Engineer: A leucine juts from the middle of a helical site on our target, a plasmid stabilization protein from an unclassified Sphingomonas.

The target sequence is MILRWSQTARDDLTDILLHIAADDPAMALRFIDGLTTVGEALLDAPRGYPIVDGIRAKNIRRRSYRGYGLYYRVMGERLTILRVLHGARDVHSLLDKNPATD

The starting binder, a nanobody, is EVQLVESGGGLVQTGDSLRLSCAASGSIGRFKAYAWFRQAPGKQRELVARVNSSGFAEYADFAKVRFTISRDTAKQTVYLQMSSLRPEDTAVYYCAVSVNLDLYWGQGTQVTVSS

Predicted structure:
Amino acid sequence: MILRWSQTARDDLTDILLHIAADDPAMALRFIDGLTTVGEALLDAPRGYPIVDGIRAKNIRRRSYRGYGLYYRVMGERLTILRVLHGARDVHSLLDKNPATD
Amino acid sequence: EVQLVESGGGLVQTGDSLRLSCAASGSIGRFKAYAWFRQAPGKQRELVARVNSSGFAEYADFAKVRFTISRDTAKQTVYLQMSSLRPEDTAVYYCAVSVNLDLYWGQGTQVTVSS
């Protein structure tokens, strides 16, 4: 199984990094390392986390990490991380446009 | 290695406008987020504005009305247009870029706003 980060998910990570870096750049880098480590570890249990309910897109799963959700999809032999969002932000807005094409 | 050079700072009066520039030199990767931060004497560094690779900009509350972040991807340059400047905006302004989740800082440019 191959793990990919969508372009939008990579943008989310850099936004988080820059948001935290104002206070503590070293902590910001460690936090991003934690997020990416958690994302890579999804390959250990691709279907081990809950499916997000109440959205139009199907087969979107979420893993939580320190107040953020990693939103991902498993399709065949590909695991794609679609977004990394703080809390329960507007997941419908995440999927109204076509971000999964990244 | 990425080097960032800020310019456009200076001494201005209350109500003036300034445009800060930040040019990235060296070979940077693609599709990176840029940000402006500021640090007044004795205060913590704070985010002013950021723009992601898709062009979405976000601003601190104090900057939402008076400041505009923009970029020129062909020149690897980010700008901060500051309007209606106040003495409270006096700070060193730092450019930052995130490339491949690494973080690079400029040396800063001083903005001083007199009454």
């Amino acid at each position: 199984m191959i793990l990919r980060w969508s372009q939008t998910a990579r943008d989310d990570l850099t936004d988080i990094l820059l948001h935290i870096a104002a206070d503590d750049p070293a902590m910001a880098l460690r936090f991003i390392d934690g997020l990416t480590t958690v994302g890579e570890a999804l390959l250990d249990a691709p279907r081990g986390y809950p499916i997000v309910d109440g959205i139009r897109a199907k087969n979107i799963r979420r893993r939580s990490y320190r107040g953020y959700g990693l939103y991902y999809r498993v399709m065949g032999e590909r695991l794609t991380i679609l977004r990394v969002l703080h809390g329960a932000r507007d997941v419908h807005s995440l999927l109204d446009k076509n971000p999964a094409t990244d | 290695e990425v080097q960032l050079v800020e310019s456009g700072g200076g001494l201005v009066q209350t109500g003036d406008s300034l445009r800060l520039s930040c040019a990235a030199s060296g070979s940077i990767g693609r599709f990176k987020a840029y940000a402006w931060f500021r640090q007044a004497p004795g205060k913590q560094r704070e985010l002013v504005a950021r723009v992601n690779s898709s062009g979405f900009a976000e601003y601190a509350d104090f900057a939402k009305v008076r400041f505009t972040i923009s970029r020129d991807t062909a020149k690897q340059t980010v700008y901060l247009q500051m309007s209606s400047l106040r003495p409270e905006d006096t700070a060193v302004y730092y450019c930052a870029v995130s490339v491949n989740l690494d973080l690079y800082w400029g040396q800063g440019t001083q903005v001083t706003v007199s009454s």

Analyst: Numbering runs sequentially along each chain. Every structure, and every verdict of stronger, weaker or unchanged binding, is computed rather than measured. That leucine is the target's Leu18, which meets the binder's Ala35 and Phe37.

Engineer: What does the binder substitution D102R do in CDR3?

Analyst: Asp102 only grazes the target's Leu17 and Leu29. With arginine, the design is predicted to bind worse. No reliable pose emerges, and such faint original contacts don't explain the loss.

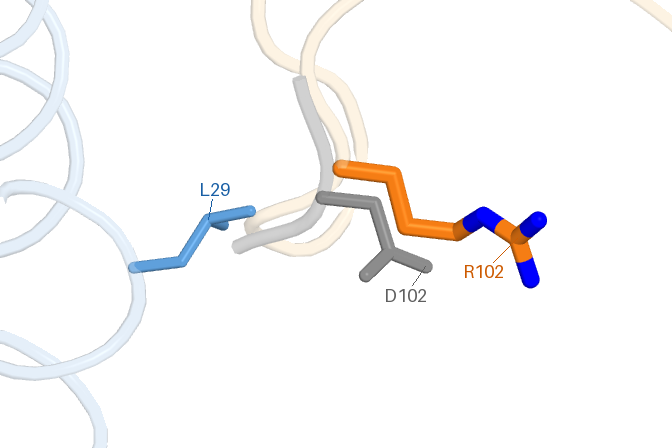
D102R near target Leu29, with the old side chain gray, the new one orange and the target blue. These views use one predicted model apiece and draw its polar contacts as dashes; the text follows the consensus of the predictions, so the two can differ.

Engineer: How about S54R in CDR2 with S98N in CDR3?

Analyst: Ser54 hydrogen-bonds to the target's Asp11, while Ser98 brushes its Thr14 and Leu17. The pair is predicted to bind worse, and its placement is uncertain. Losing the serine's hydrogen bond could matter, but either substitution may be responsible.

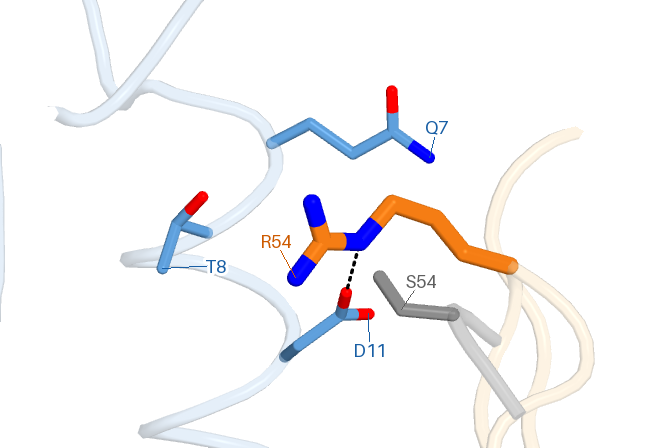
S54R with target Gln7, Thr8 and Asp11.

Engineer: And S53R alone, in CDR2?

Analyst: Ser53 also hydrogen-bonds to the target's Asp11. Predicted binding is worse, with no dependable pose. Arginine can pair with aspartate, but it may be too long where serine already reaches.

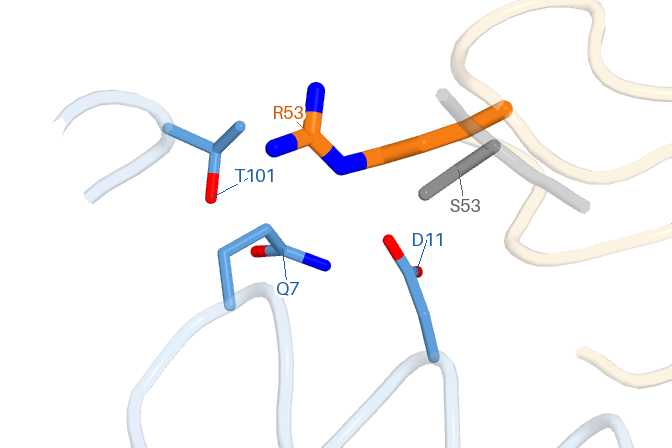
S53R with target Gln7, Asp11 and Thr101.

Engineer: What happens with S98H?

Analyst: The serine lies lightly against the target's Thr14 and Leu17. This variant is predicted to bind worse. Its contacts are unresolved, though a broad, polar ring plausibly fits poorly so near the helix.

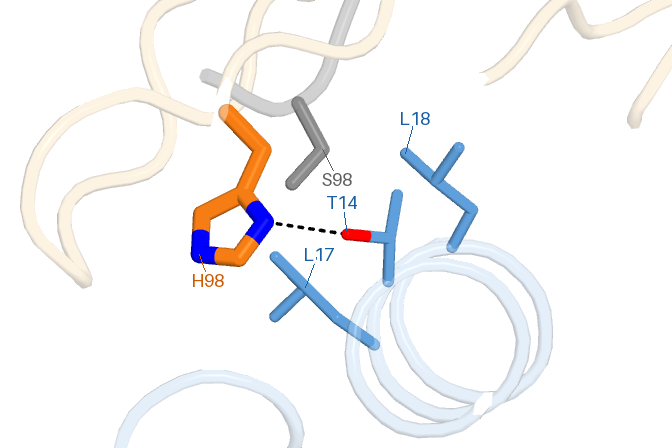
S98H beside target Thr14, Leu17 and Leu18.

Engineer: What does R30I do in CDR1?

Analyst: Arg30 has no lasting contact with the target here. Predicted binding is about the same, so the starting design remains the current lead. Isoleucine finds no partner either, which may explain the tie, although the binder's Trp105 now meets the target's Pro25.

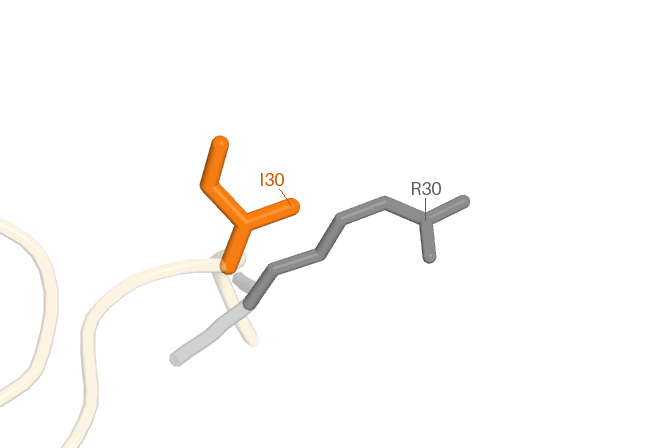
R30I, with no target residue near enough to draw.

Engineer: And A35F, also in CDR1?

Analyst: Ala35 rests on the target's Leu18. The phenylalanine version is predicted to bind worse and cannot be placed with confidence. Alanine's methyl group probably fills the available space, leaving none for a ring.

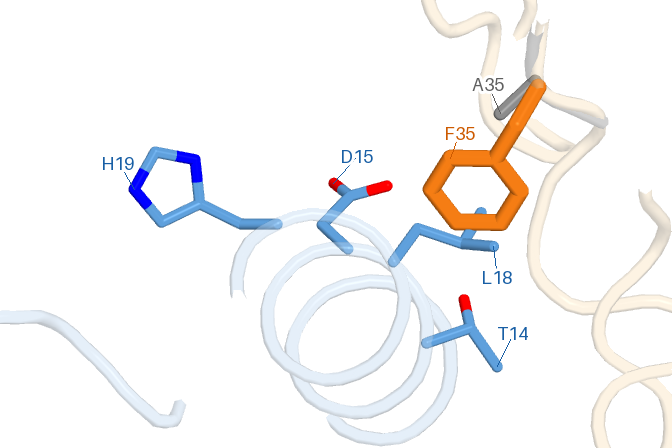
A35F overlaid on the earlier pose, with target Thr14, Asp15, Leu18 and His19.

Engineer: How does D102F fare?

Analyst: Asp102 skims the target's Leu17 and Leu29. Phenylalanine there is predicted to bind worse, leaving the pose unclear. Since both a positive and a hydrophobic replacement lose, aspartate may support the loop's shape, or both may simply be too large.

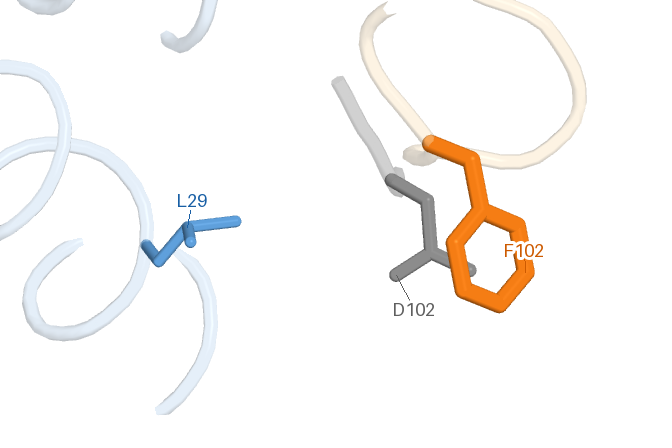
D102F near target Leu29.

Engineer: What about its CDR3 neighbour, with L101H?

Analyst: Leu101 nestles against the target's Leu13 and Ile32. The prediction is worse binding, without a trustworthy pose. That hydrophobic patch likely suits leucine better than a polar ring.

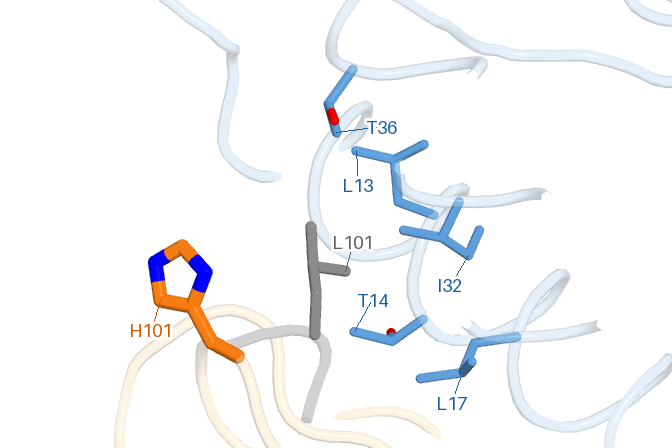
L101H overlaid on the earlier pose, with target Leu13, Thr14, Leu17, Ile32 and Thr36.

Engineer: The next round combines Y34E in CDR1 and L103A in CDR3.

Analyst: Tyr34 grazes the target's Leu18, and Leu103 lightly touches its Leu18, Ala21, Pro25 and Leu29. This design is predicted to bind worse, and its interface is undetermined. Removing either large side chain could unsettle the loops or thin the hydrophobic cover, but their effects can't be separated.

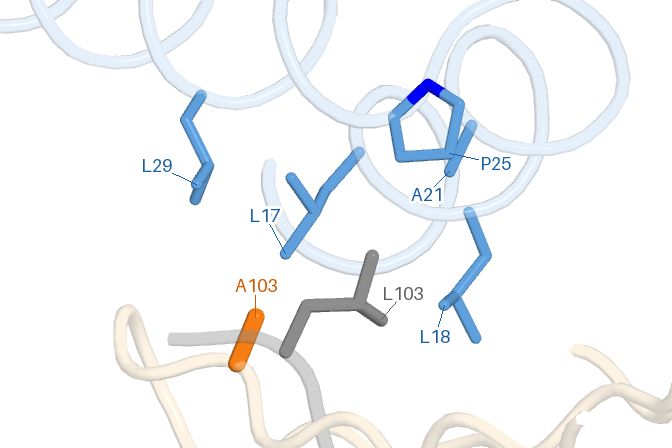
L103A with target Leu17, Leu18, Ala21, Pro25 and Leu29.

Engineer: What comes of A33V in CDR1?

Analyst: Ala33 sits against the target's Thr14. With valine, predicted binding is worse and no clear pose appears. Even a small branched side chain may crowd the helix here.

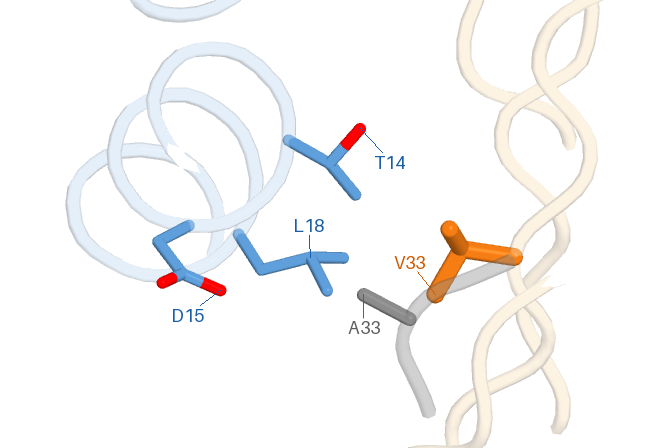
A33V beside target Thr14, Asp15 and Leu18.

Engineer: And A35L?

Analyst: This again replaces the methyl group facing the target's Leu18. The variant is predicted to bind worse, with uncertain placement. Like phenylalanine, leucine is hydrophobic, so size is the likelier problem.

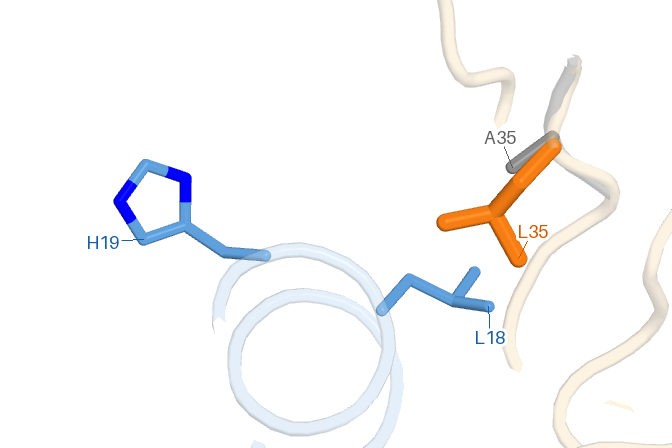
A35L overlaid on the earlier pose, with target Leu18 and His19.

Engineer: How about F31H in CDR1 with L101Q?

Analyst: Phe31 just reaches the target's Gln7, while Leu101 covers its Leu13 and Ile32. Together the substitutions give worse predicted binding and no reliable contacts. A polar residue at binder position 101 is a reasonable suspect, given L101H, but F31H may contribute.

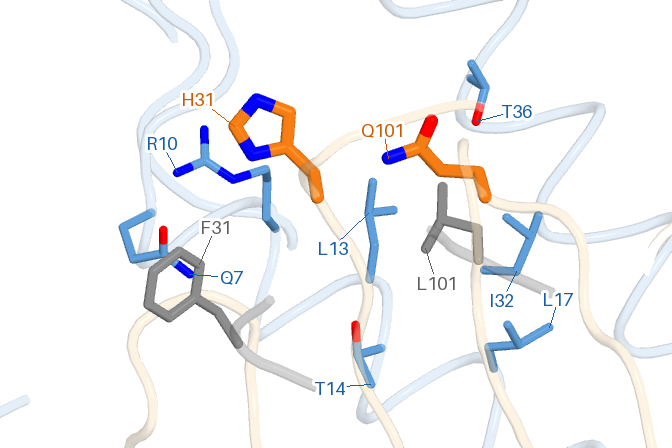
L101Q and F31H with target residues including Gln7, Arg10, Leu13 and Ile32.

Engineer: What does I28T do in CDR1?

Analyst: Ile28 makes no consistent contact with the target. The design is predicted to bind better and becomes the current lead, so I28T carries forward. Threonine makes none either, so the contacts don't explain the gain.

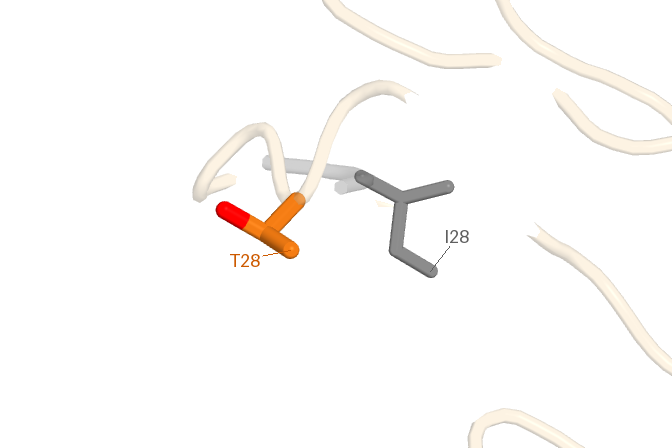
I28T, with no target residue near enough to draw.

Engineer: On that background, what about N52L in CDR2 with S98V?

Analyst: Asn52 lies against the target's Asp11, and Ser98 skims its Thr14 and Leu17. This pair is predicted to bind better, and both join the current lead. Leu52 contacts the target's Asp11 and Thr14, while Val98 fits against its Thr14, Leu17 and Leu18. In the binder's framework, Leu47 and Trp105 gain contact with target His19 and Pro25, respectively.

There are costs: the binder's Ser53 and Ser54 lose their hydrogen bonds to target Asp11, its Arg50 stops packing against target Asp15, and its Glu58 comes near that same negative charge. Broader hydrophobic packing probably outweighs these, though neither substitution can take sole credit.

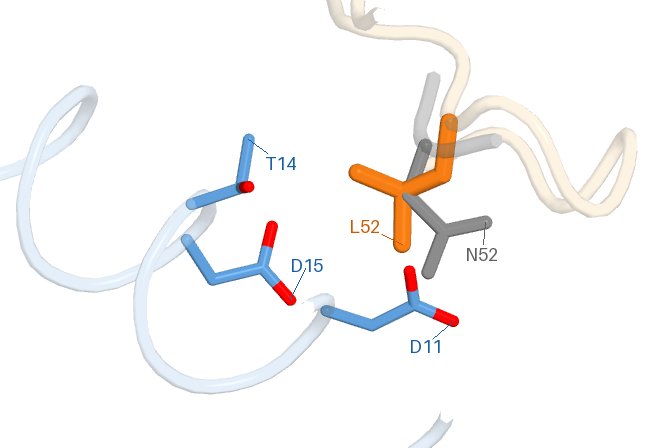
N52L with target Asp11, Thr14 and Asp15.

Engineer: What follows from F31D with V98K?

Analyst: Phe31 now has no stable target contact, whereas Val98 presses on the target's Thr14, Leu17 and Leu18. The variant is predicted to bind far worse and has no credible pose. Burying lysine's charge against leucines is a likely cause, although F31D is not tested alone.

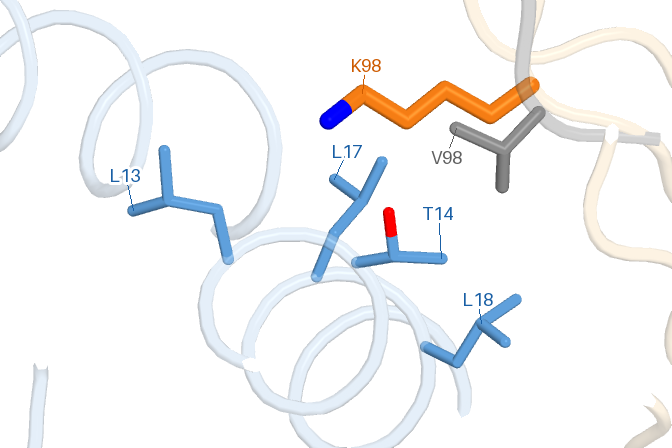
V98K overlaid on the earlier pose, with target Leu13, Thr14, Leu17 and Leu18.

Engineer: And K32D in CDR1?

Analyst: Lys32 has no regular partner on the target. With aspartate, the design is predicted to bind far better and becomes the current lead. Asp32 merely brushes the target's Thr14, too little to explain so large a gain. An effect on loop shape is possible, but speculative.

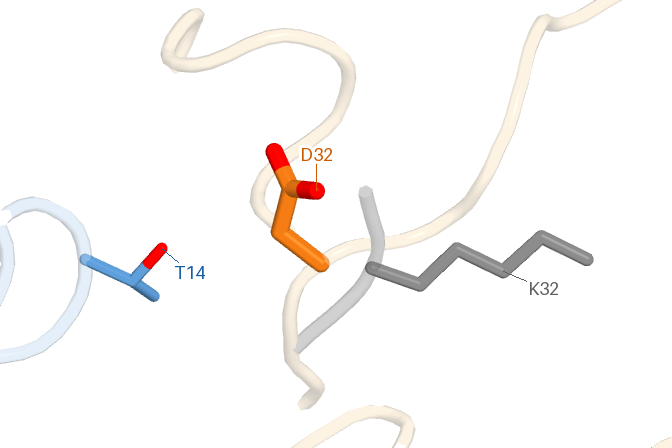
K32D near target Thr14.

Engineer: How does V98L compare?

Analyst: Val98 spans the target's Thr14, Leu17 and Leu18. Leucine in its place is predicted to bind worse. It keeps the first two contacts but loses target Leu18, while the binder's Leu103 settles against target Leu17. Valine's compact, branched shape seems to fit more closely.

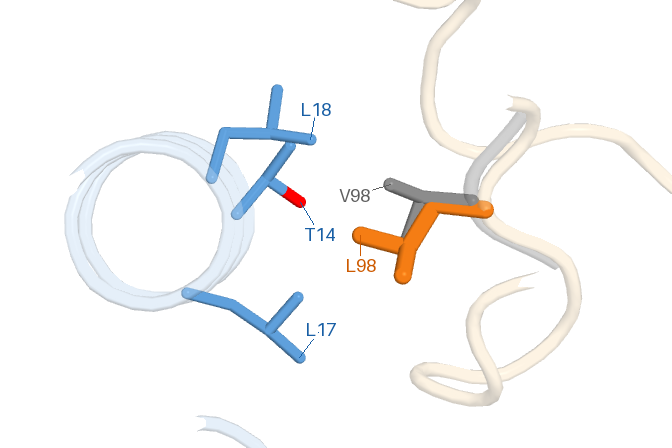
V98L beside target Thr14, Leu17 and Leu18.

Engineer: What about L101K with L103T?

Analyst: Leu101 leans on the target's Leu13 and Ile32, and Leu103 grazes its Leu18, Ala21, Pro25 and Leu29. Predicted binding is far worse, with the pose unresolved. Both substitutions put polar groups toward a hydrophobic surface, which probably hurts, but their shares are unknown.

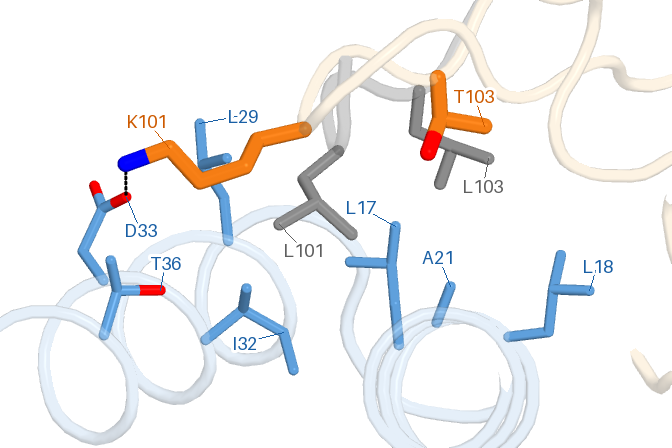
L101K and L103T with target residues including Leu17, Leu18, Leu29 and Ile32.

Engineer: Which design is best overall?

Analyst: The one carrying I28T, K32D, N52L and S98V. It is predicted to bind far better than the start, with a confidently modelled interface.

Its sequence is EVQLVESGGGLVQTGDSLRLSCAASGSTGRFDAYAWFRQAPGKQRELVARVLSSGFAEYADFAKVRFTISRDTAKQTVYLQMSSLRPEDTAVYYCAVVVNLDLYWGQGTQVTVSS

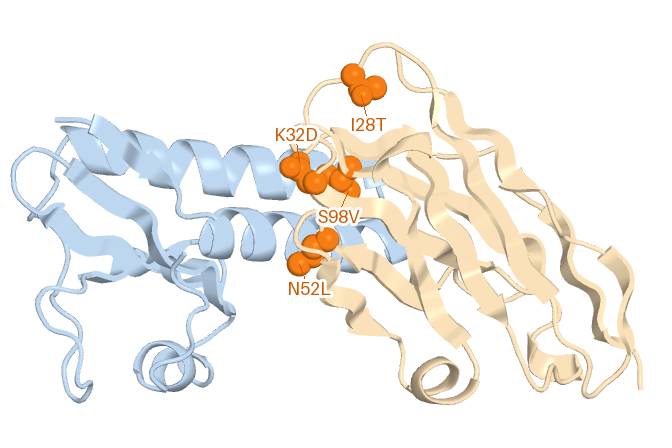
The final complex, with the target pale blue, the binder pale orange and the substituted side chains as orange spheres.

Engineer: So what does this target want from a binder?

Analyst: The predictions favor closely fitted hydrophobic side chains around the target's Leu18. The binder's Ala35, Phe37 and Val98 converge there, its Leu101 covers target Leu13 and Ile32, and its Leu47, Leu52 and Trp105 extend the packing. Polar contacts complete the interface: binder Arg50 forms a salt bridge with target Asp15, and binder Arg30 and Gln44 hydrogen-bond to target Gln7 and Asp23, respectively.

In the binder, they favor alanine at 33 and 35, valine at 98 and leucine at 101, along with Thr28, Asp32 and Asp102, whose value the contacts leave unexplained. They argue against added bulk at 33, 35 or 102, arginine at 53, side chains larger than valine at 98, and polar or charged replacements for Leu101.